# Fitting a helical minibinder to a MaoC-like protein

Our target is a MaoC-like domain-containing protein from Propionibacteriales: MIDVQIGQELPSLEIEVTRTTAVMYAGASGDFNPIHHSDHAAQAVGMPQVIIHGMWTMGAALRVVTDWIGDPTRVVNYFVRFTKPLPLPDDGVGAKMLVTAKVSAVDEGLATIAIEAKNGEEKLLGAAKAQVRLD

We start from this 90-residue minibinder: QSLKAIYNMANNFDREVFLAHYGMILSLRYRIKELKAIIKNPKAFGNLTPKDIEDAKIELKEAIAMRKEVKKRFPRYLKRFLKRFARENQ

Backbone model:
Amino acid sequence: MIDVQIGQELPSLEIEVTRTTAVMYAGASGDFNPIHHSDHAAQAVGMPQVIIHGMWTMGAALRVVTDWIGDPTRVVNYFVRFTKPLPLPDDGVGAKMLVTAKVSAVDEGLATIAIEAKNGEEKLLGAAKAQVRLD
Amino acid sequence: QSLKAIYNMANNFDREVFLAHYGMILSLRYRIKELKAIIKNPKAFGNLTPKDIEDAKIELKEAIAMRKEVKKRFPRYLKRFLKRFARENQ
């Protein structure tokens, strides 16, 4: 039985995200939408520049839970909404996503983990939470 | 070796790709169940209009299609890890 407390903070993740990340994810996932590699394409749909795939943001944010718990099969639910894109500057630096998490509830061997993914002060995900079995 | 062991040997990028697909499948599973419940018994969910019910049907169709696409696009190299684990009874 894994022991957790309501309010307990998980180790945070600081993830560098670059246009190379987007190229790698496009190849791994098969999602070749040009908004993820062409500023022209991104601008045509109202973005100021290339953005990372929303699915990558979701998966990377969930890693804060799975790296902590050490077993991805313990994640039995994941609730998440996209609220803001993450632009990827072509400046040799890229973007940085800070992922934090805390235990928000514990009920009958099931912990609810509230997850927050930020670009600076901007929240990238809404209502992000995972449910984790402790047994 | 369990999926736990395979995950813990993977680099961060492969973990993120796996979780993008695995996490989306979990999220869509929940949403599909929710939408089916709304459509089956809309009165249990308040004063839903016929448009609300029709919108739920449209979203359900889209969610099912998205879940199928995510499963189809699940990276092949990660599927091999899962298949190897199943063959080894881990």
């Amino acid at each position: 039985m894994i022991d957790v407390q309501i309010g307990q903070e998980l180790p945070s993740l600081e993830i560098e995200v670059t246009r190379t990340t987007a190229v790698m994810y496009a190849g791994a996932s098969g999602d070749f939408n040009p908004i993820h590699h062409s500023d022209h394409a991104a601008q045509a749909v109202g973005m100021p520049q290339v953005i990372i795939h929303g699915m990558w943001t979701m998966g990377a944010a969930l890693r804060v839970v799975t790296d902590w718990i050490g077993d991805p099969t313990r994640v039995v639910n994941y609730f998440v909404r996209f609220t803001k894109p993450l632009p990827l500057p072509d400046d040799g630096v890229g973007a940085k996503m800070l992922v934090t998490a805390k235990v928000s509830a514990v009920d009958e061997g099931l912990a609810t983990i509230a997850i927050e993914a930020k670009n600076g002060e901007e929240k990238l995900l809404g209502a992000a939470k995972a449910q984790v079995r402790l047994d | 070796q369990s999926l736990k062991a395979i995950y813990n040997m993977a680099n961060n990028f492969d973990r993120e790709v796996f979780l993008a697909h695995y996490g989306m499948i979990l999220s869509l599973r929940y949403r599909i169940k929710e939408l089916k419940a709304i459509i089956k018994n809309p009165k249990a969910f308040g004063n839903l209009t016929p448009k609300d019910i029709e919108d739920a049907k449209i979203e359900l169709k889209e969610a099912i299609a998205m879940r199928k696409e995510v499963k189809k696009r699940f990276p092949r190299y990660l599927k091999r890890f899962l298949k190897r684990f199943a063959r080894e009874n881990q």

Let's look at the site. The target offers helical surfaces around Tyr25 and from Met55 to Thr66, a corner at Pro72, and a strand from Val76 to Phe79. The binder lays its second helix across them, flanked by its first and third. All the structures here are modeled, so every effect on binding is a prediction rather than a measurement.

## The central helix and the target's strand

Our first candidate has glutamine in place of binder Arg15 and threonine in place of Leu19. The arginine forms a salt bridge with target Asp67, while the leucine rests against Gly59, Leu62, Arg63 and Thr66. Predicted affinity is lower, so we keep the starting design. Threonine hydrogen bonds to the target's Gly59 backbone, but that probably cannot repay the reduced packing and the missing salt bridge.

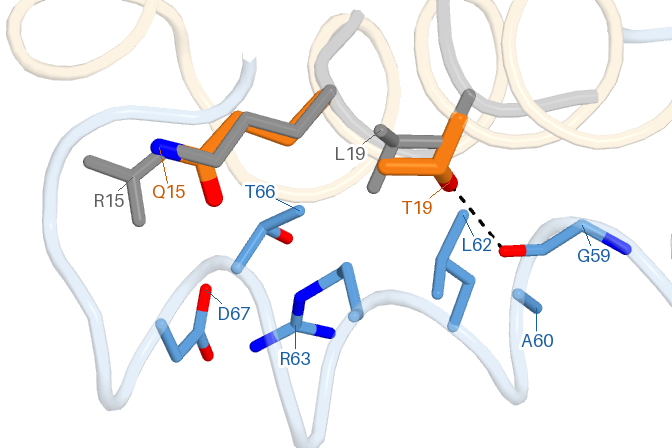
Binder swaps Leu19 to threonine and Arg15 to glutamine, with old side chains gray, new ones orange, and target residues including Gly59 and Asp67 blue. Here and below, any dashes link polar atoms that lie close in one sampled model; only those that persist from model to model count as bonds in the text.

Now take valine in place of binder Ser27 and glutamine in place of Tyr30. The serine hydrogen bonds to the backbone of target Tyr78, and the tyrosine leans on Phe79. The calculation favors this pair, and we carry both forward. Valine packs against target Tyr78, while glutamine keeps the Phe79 contact and hydrogen bonds to Asn77. Either swap could help, since this strand offers both aromatic surface and polar partners.

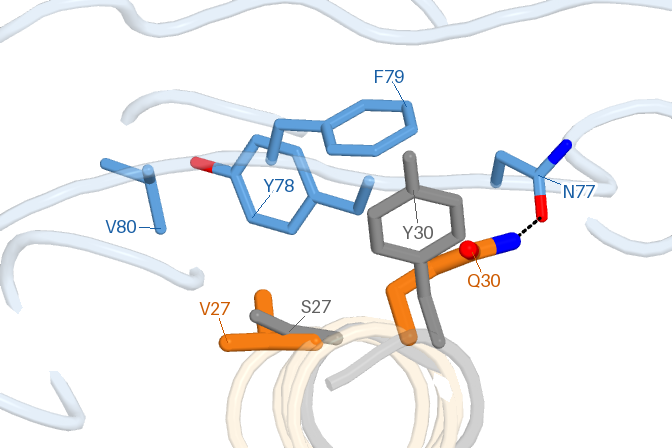
Valine in place of binder Ser27 and glutamine in place of Tyr30, beside target Asn77 through Val80.

## The flanking helices and their neighbors

Next comes aspartate in place of binder Asn11, which has no steady target contact, and phenylalanine in place of Tyr77, which sits against target Ala28. Predicted affinity is higher, making this the best design so far. The aspartate finds no partner and the phenylalanine only grazes Ala28, so their contacts don't explain the gain. Elsewhere, binder Tyr7 gains a bond to the backbone of target Asp67, and binder Tyr22 meets target Pro72.

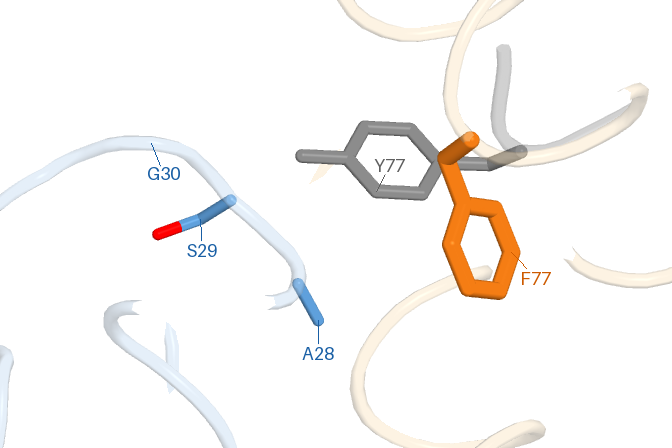
Phenylalanine in place of binder Tyr77, near target Ala28, Ser29 and Gly30.

Suppose we put leucine in place of binder Tyr7, tryptophan in place of Leu26 and lysine in place of Phe77. On the target, the tyrosine hydrogen bonds to Thr66 and Asp67, the original leucine lies along Val75 through Tyr78, and the phenylalanine brushes Ala28. This candidate is far inferior by the score. It cannot be placed reliably on the target; lost hydrogen bonds or crowding at the strand might be responsible.

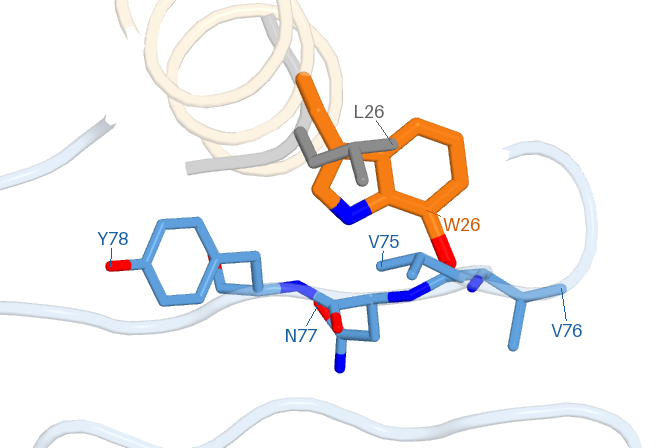
Tryptophan in place of binder Leu26, with target Val75 through Tyr78.

## Along the central helix

What about tryptophan in place of binder Glu16 and glutamine in place of Leu19? The glutamate pairs with target Arg63 and hydrogen bonds to Trp56, next to the leucine's patch around Leu62. The calculation strongly disfavors this candidate, and no dependable binding arrangement emerges. Plausibly, giving up a charge pair while making its nonpolar neighbor polar costs too much.

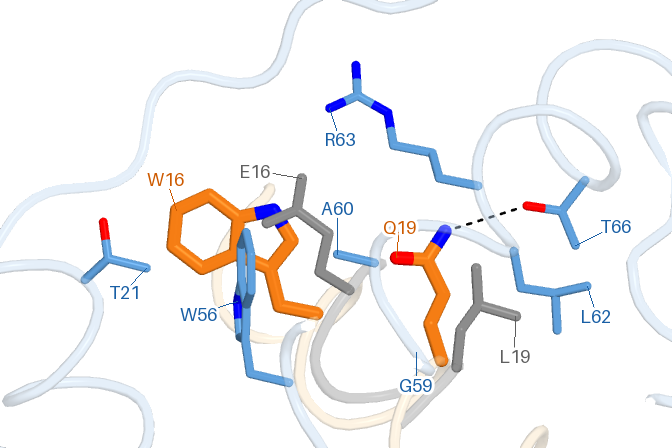
Glutamine in place of binder Leu19 and tryptophan in place of Glu16, with target Trp56, Leu62 and Arg63.

Here we have leucine in place of binder Val17, lysine in place of Ala20 and asparagine in place of Met66. Valine touches target Tyr25 and Ala28, alanine fits against Tyr25 and Met55, and methionine just reaches Met55. Predicted affinity is much lower. Of those target contacts, leucine keeps only Ala28, lysine only Tyr25, and asparagine none. The longer side chains at binder positions 17 and 20 may disturb a close fit between helices.

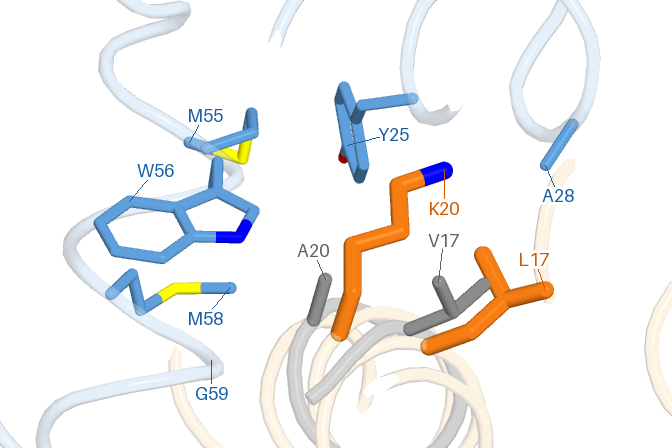
Lysine in place of binder Ala20 and leucine in place of Val17, near target Tyr25, Ala28 and Met55.

Consider isoleucine in place of binder Val27 and tyrosine in place of Phe77. The valine contacts target Tyr78 and Val80, and the phenylalanine skims Ala28. By the score, the pair is inferior. Isoleucine additionally reaches target Met58 and tyrosine settles against Ala28, but binder Arg29 and Gln30 lose hydrogen bonds to target Asn77. Extra packing may come at the expense of the polar fit nearby.

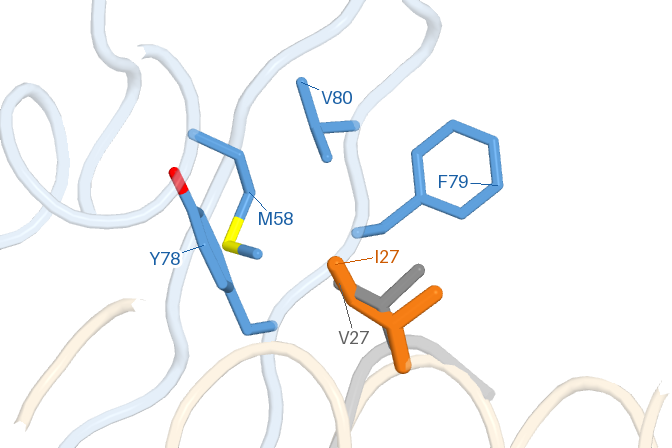
Isoleucine in place of binder Val27, among target Met58, Tyr78 and Val80.

The next candidate carries tyrosine in place of binder Phe13, proline in place of Arg15 and alanine in place of Arg29. In that order, the old residues cover target Met24, Tyr25 and Ala28, pair with Asp67, and hydrogen bond to Val76 and Asn77. It is heavily disfavored by the calculation, and its position on the target is uncertain. Proline is a reasonable suspect, since it lacks the backbone hydrogen that helices use for bonding.

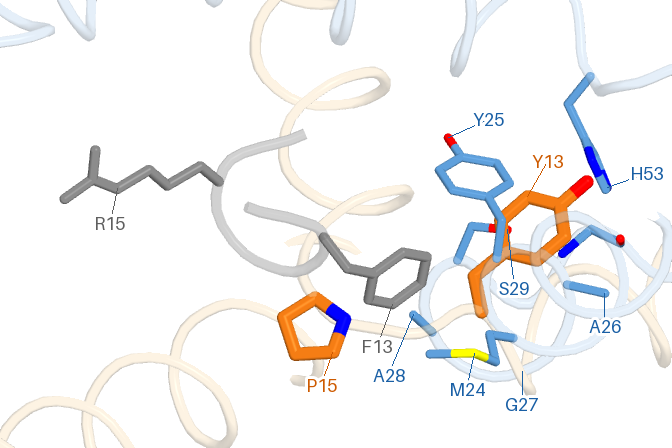
Tyrosine in place of binder Phe13 and proline in place of Arg15, overlaid on the earlier design's pose near target Met24, Tyr25 and Ala28.

Now try aspartate in place of binder Leu19, isoleucine in place of Val27 and leucine in place of Gln30. The outgoing leucine covers the target's Leu62 patch, valine meets Tyr78 and Val80, and glutamine bonds to Asn77. Predicted affinity falls a long way. Aspartate hydrogen bonds to target Thr66, isoleucine keeps valine's partners, and the new leucine touches Asn77 without bonding. Pulling a charge out of water into that patch is probably costly.

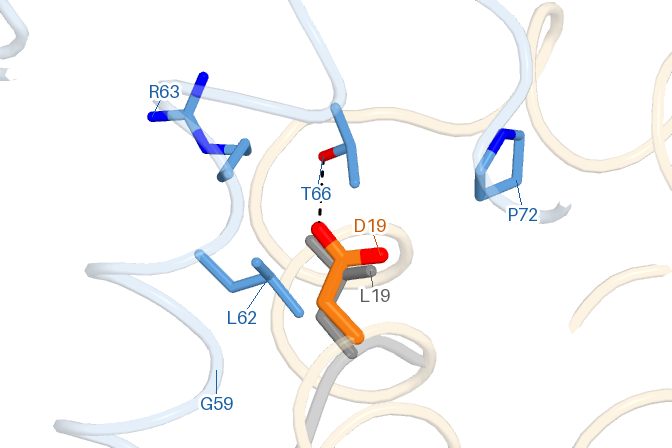
Aspartate in place of binder Leu19, beside target Gly59, Leu62, Arg63 and Thr66.

Then we have histidine in place of binder Arg15, the partner of target Asp67, and serine in place of binder Leu26, which spans target Val75 through Tyr78. The result is far inferior by the score, with no trustworthy picture of the complex. We can infer possible costs at both sites: histidine is mostly uncharged, and serine offers little nonpolar surface.

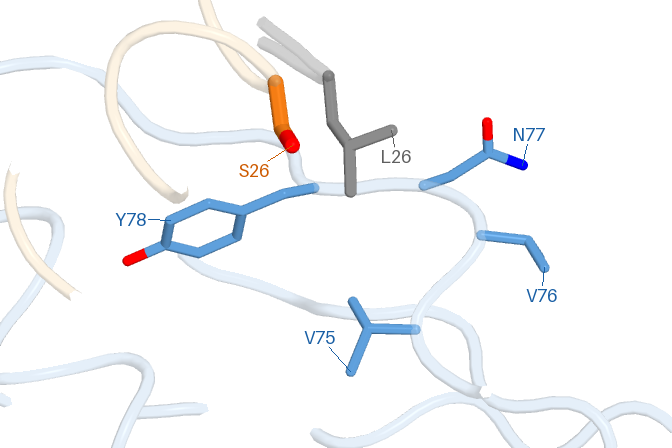
Serine in place of binder Leu26, superimposed on the earlier design's pose beside target Val75 through Tyr78.

## The rim and the loops

Moving outward, we put aspartate in place of binder Asn8, methionine in place of Ala10 and aspartate in place of Asn47. Only Asn8 has a steady contact, a hydrogen bond to the backbone of target Gly70. This candidate is favored by the calculation, and all three swaps stay. Binder Asp8 only grazes Gly70, neither loop residue engages the target, and binder Tyr7 loses its bonds to target Asp67. The contacts leave this improvement unexplained.

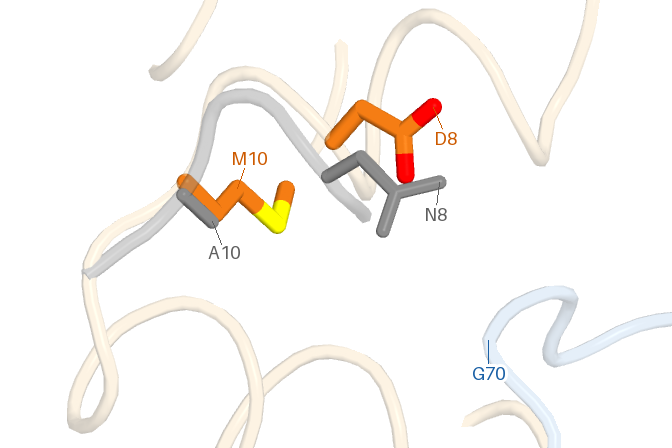
Aspartate in place of binder Asn8 and methionine in place of Ala10, with target Gly70.

On that background comes methionine in place of binder Gln1, arginine in place of Gln30 and tyrosine in place of Phe77. The first has no lasting partner, the second engages target Asn77 and Phe79, and the third now rests on Ala28. Predicted affinity is about the same, so the best design so far stands. Contacts with target Phe79 and Ala28 survive, while the glutamine's hydrogen bond goes, suggesting that it is dispensable here.

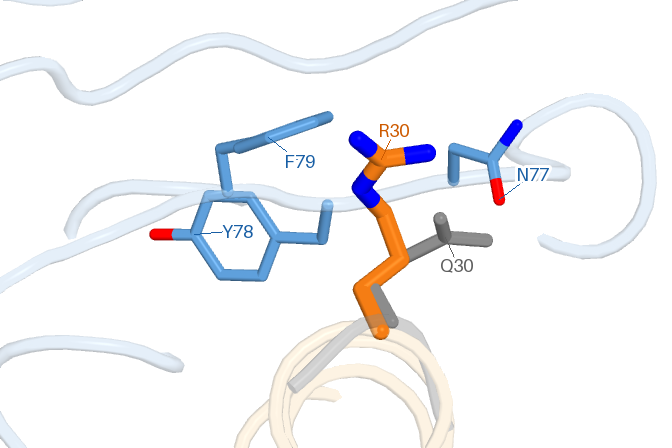
Arginine in place of binder Gln30, beside target Asn77, Tyr78 and Phe79.

## Where the helices meet

Take arginine in place of binder Tyr7, asparagine in place of Ala20 and leucine in place of Arg73. On the target, the tyrosine contacts Thr66 and Pro72, the alanine meets Tyr25 and Met55, and the old arginine bonds to the Ser29 backbone. The calculation disfavors this candidate by a wide margin and yields no reliable placement. As with lysine earlier, a larger polar residue may fit poorly at position 20, though neither swap comes alone.

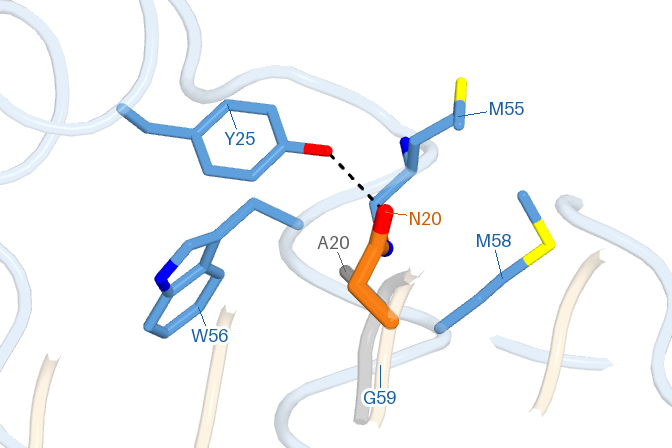
Asparagine in place of binder Ala20, with target Tyr25, Met55 and Trp56.

Our next pair is isoleucine in place of binder Lys4 and lysine in place of Gly23. The original lysine lies against target Asp71, and the glycine sits just within reach of Met58, Leu62 and Tyr78. Predicted affinity is far lower, and the modeled complex is unreliable. A glycine with such faint contacts can look like spare room, but there may be no space for a long, charged side chain.

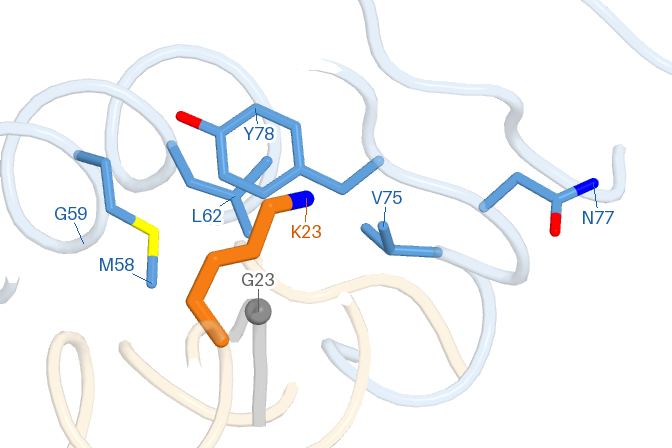
Lysine in place of binder Gly23, laid over the earlier design's pose near target Met58, Leu62 and Tyr78.

Now consider aspartate in place of binder Glu16, tyrosine in place of Phe18 and proline in place of Ala20. Glutamate engages target Trp56 and Arg63, phenylalanine covers Pro72, and alanine nestles against Tyr25 and Met55. By the score this is greatly inferior, with no pose we can trust. Proline likely distorts the helix, and aspartate may be too short to reach glutamate's partners.

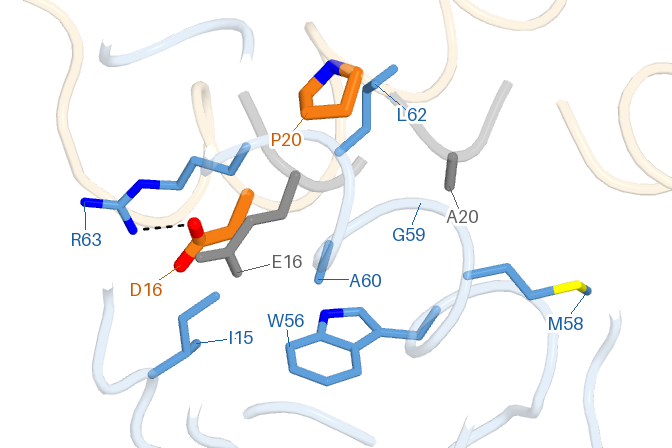
Aspartate in place of binder Glu16 and proline in place of Ala20, with target Trp56, Gly59 and Arg63.

## Contacts with the target's backbone

This candidate has asparagine in place of binder Lys4, phenylalanine in place of Tyr22 and threonine in place of Arg29. Lysine touches target Asp71, tyrosine bonds to the Val75 backbone, and arginine bonds to the Val76 backbone and Asn77. The calculation has no real preference, so we leave these swaps behind. Asparagine touches target Asp71 and Pro72, phenylalanine retains Pro72, and threonine has no steady partner. Those hydrogen bonds may add little, or another change may offset their loss.

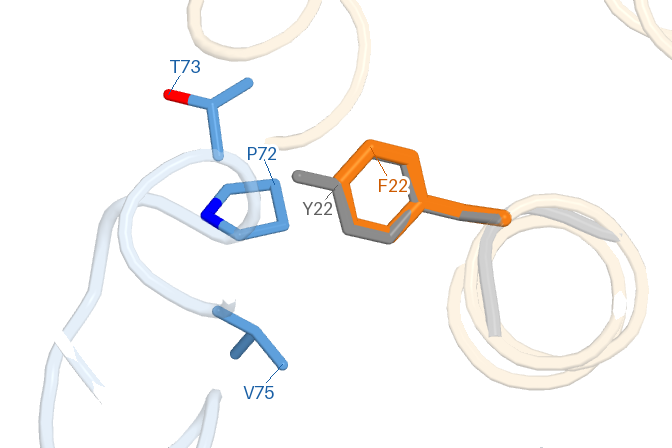
Phenylalanine in place of binder Tyr22, near target Pro72, Thr73 and Val75.

What happens with histidine in place of binder Asp8 and asparagine in place of Arg73? The aspartate brushes target Gly70, and the arginine bonds to the Ser29 backbone. Predicted affinity is essentially unchanged, and neither swap is kept. Histidine bonds to the target's Gly70 backbone, while asparagine scarcely reaches Ser29. Perhaps the changes cancel, or perhaps neither bond matters much.

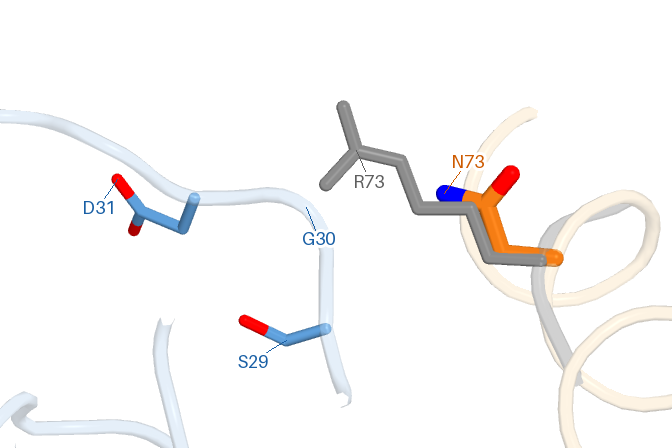
Asparagine in place of binder Arg73, near target Ser29, Gly30 and Asp31.

## The interface as a whole

The best design overall carries Asp8, Met10, Asp11, Val27, Gln30, Asp47 and Phe77. Its predicted affinity is far higher than the starting design's, and its interface is modeled with confidence.

Here is its sequence: QSLKAIYDMMDNFDREVFLAHYGMILVLRQRIKELKAIIKNPKAFGDLTPKDIEDAKIELKEAIAMRKEVKKRFPRFLKRFLKRFARENQ

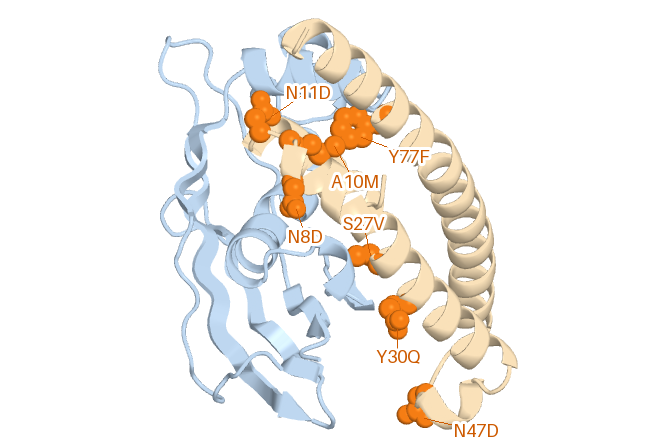
The final complex, with the target pale blue, the binder pale orange, and side chains that differ from the start as orange spheres.

So what does this target want? Because the swaps come in groups, we have to infer the role of each position. The predictions favor a closely fitted central helix, with binder Glu16 pairing with target Arg63, nonpolar Leu19 against target Leu62, and very small residues at binder positions 20 and 23. Binder Phe13 and Val17 supply nonpolar cover for target Tyr25, and binder Tyr7 offers a ring and a hydrogen bond at target Thr66.

Along the target's strand, the predictions favor leucine at binder position 26, with valine at 27 and glutamine at 30, where arginine also appears tolerable. The hydrogen bonds from binder positions 8, 22, 29 and 73 look more negotiable. Arginine is the safer choice at 15, since every candidate replacing it is disfavored. Above all, the predictions steer us away from proline in the central helix, polar residues at 19, and added bulk or charge at 20 and 23.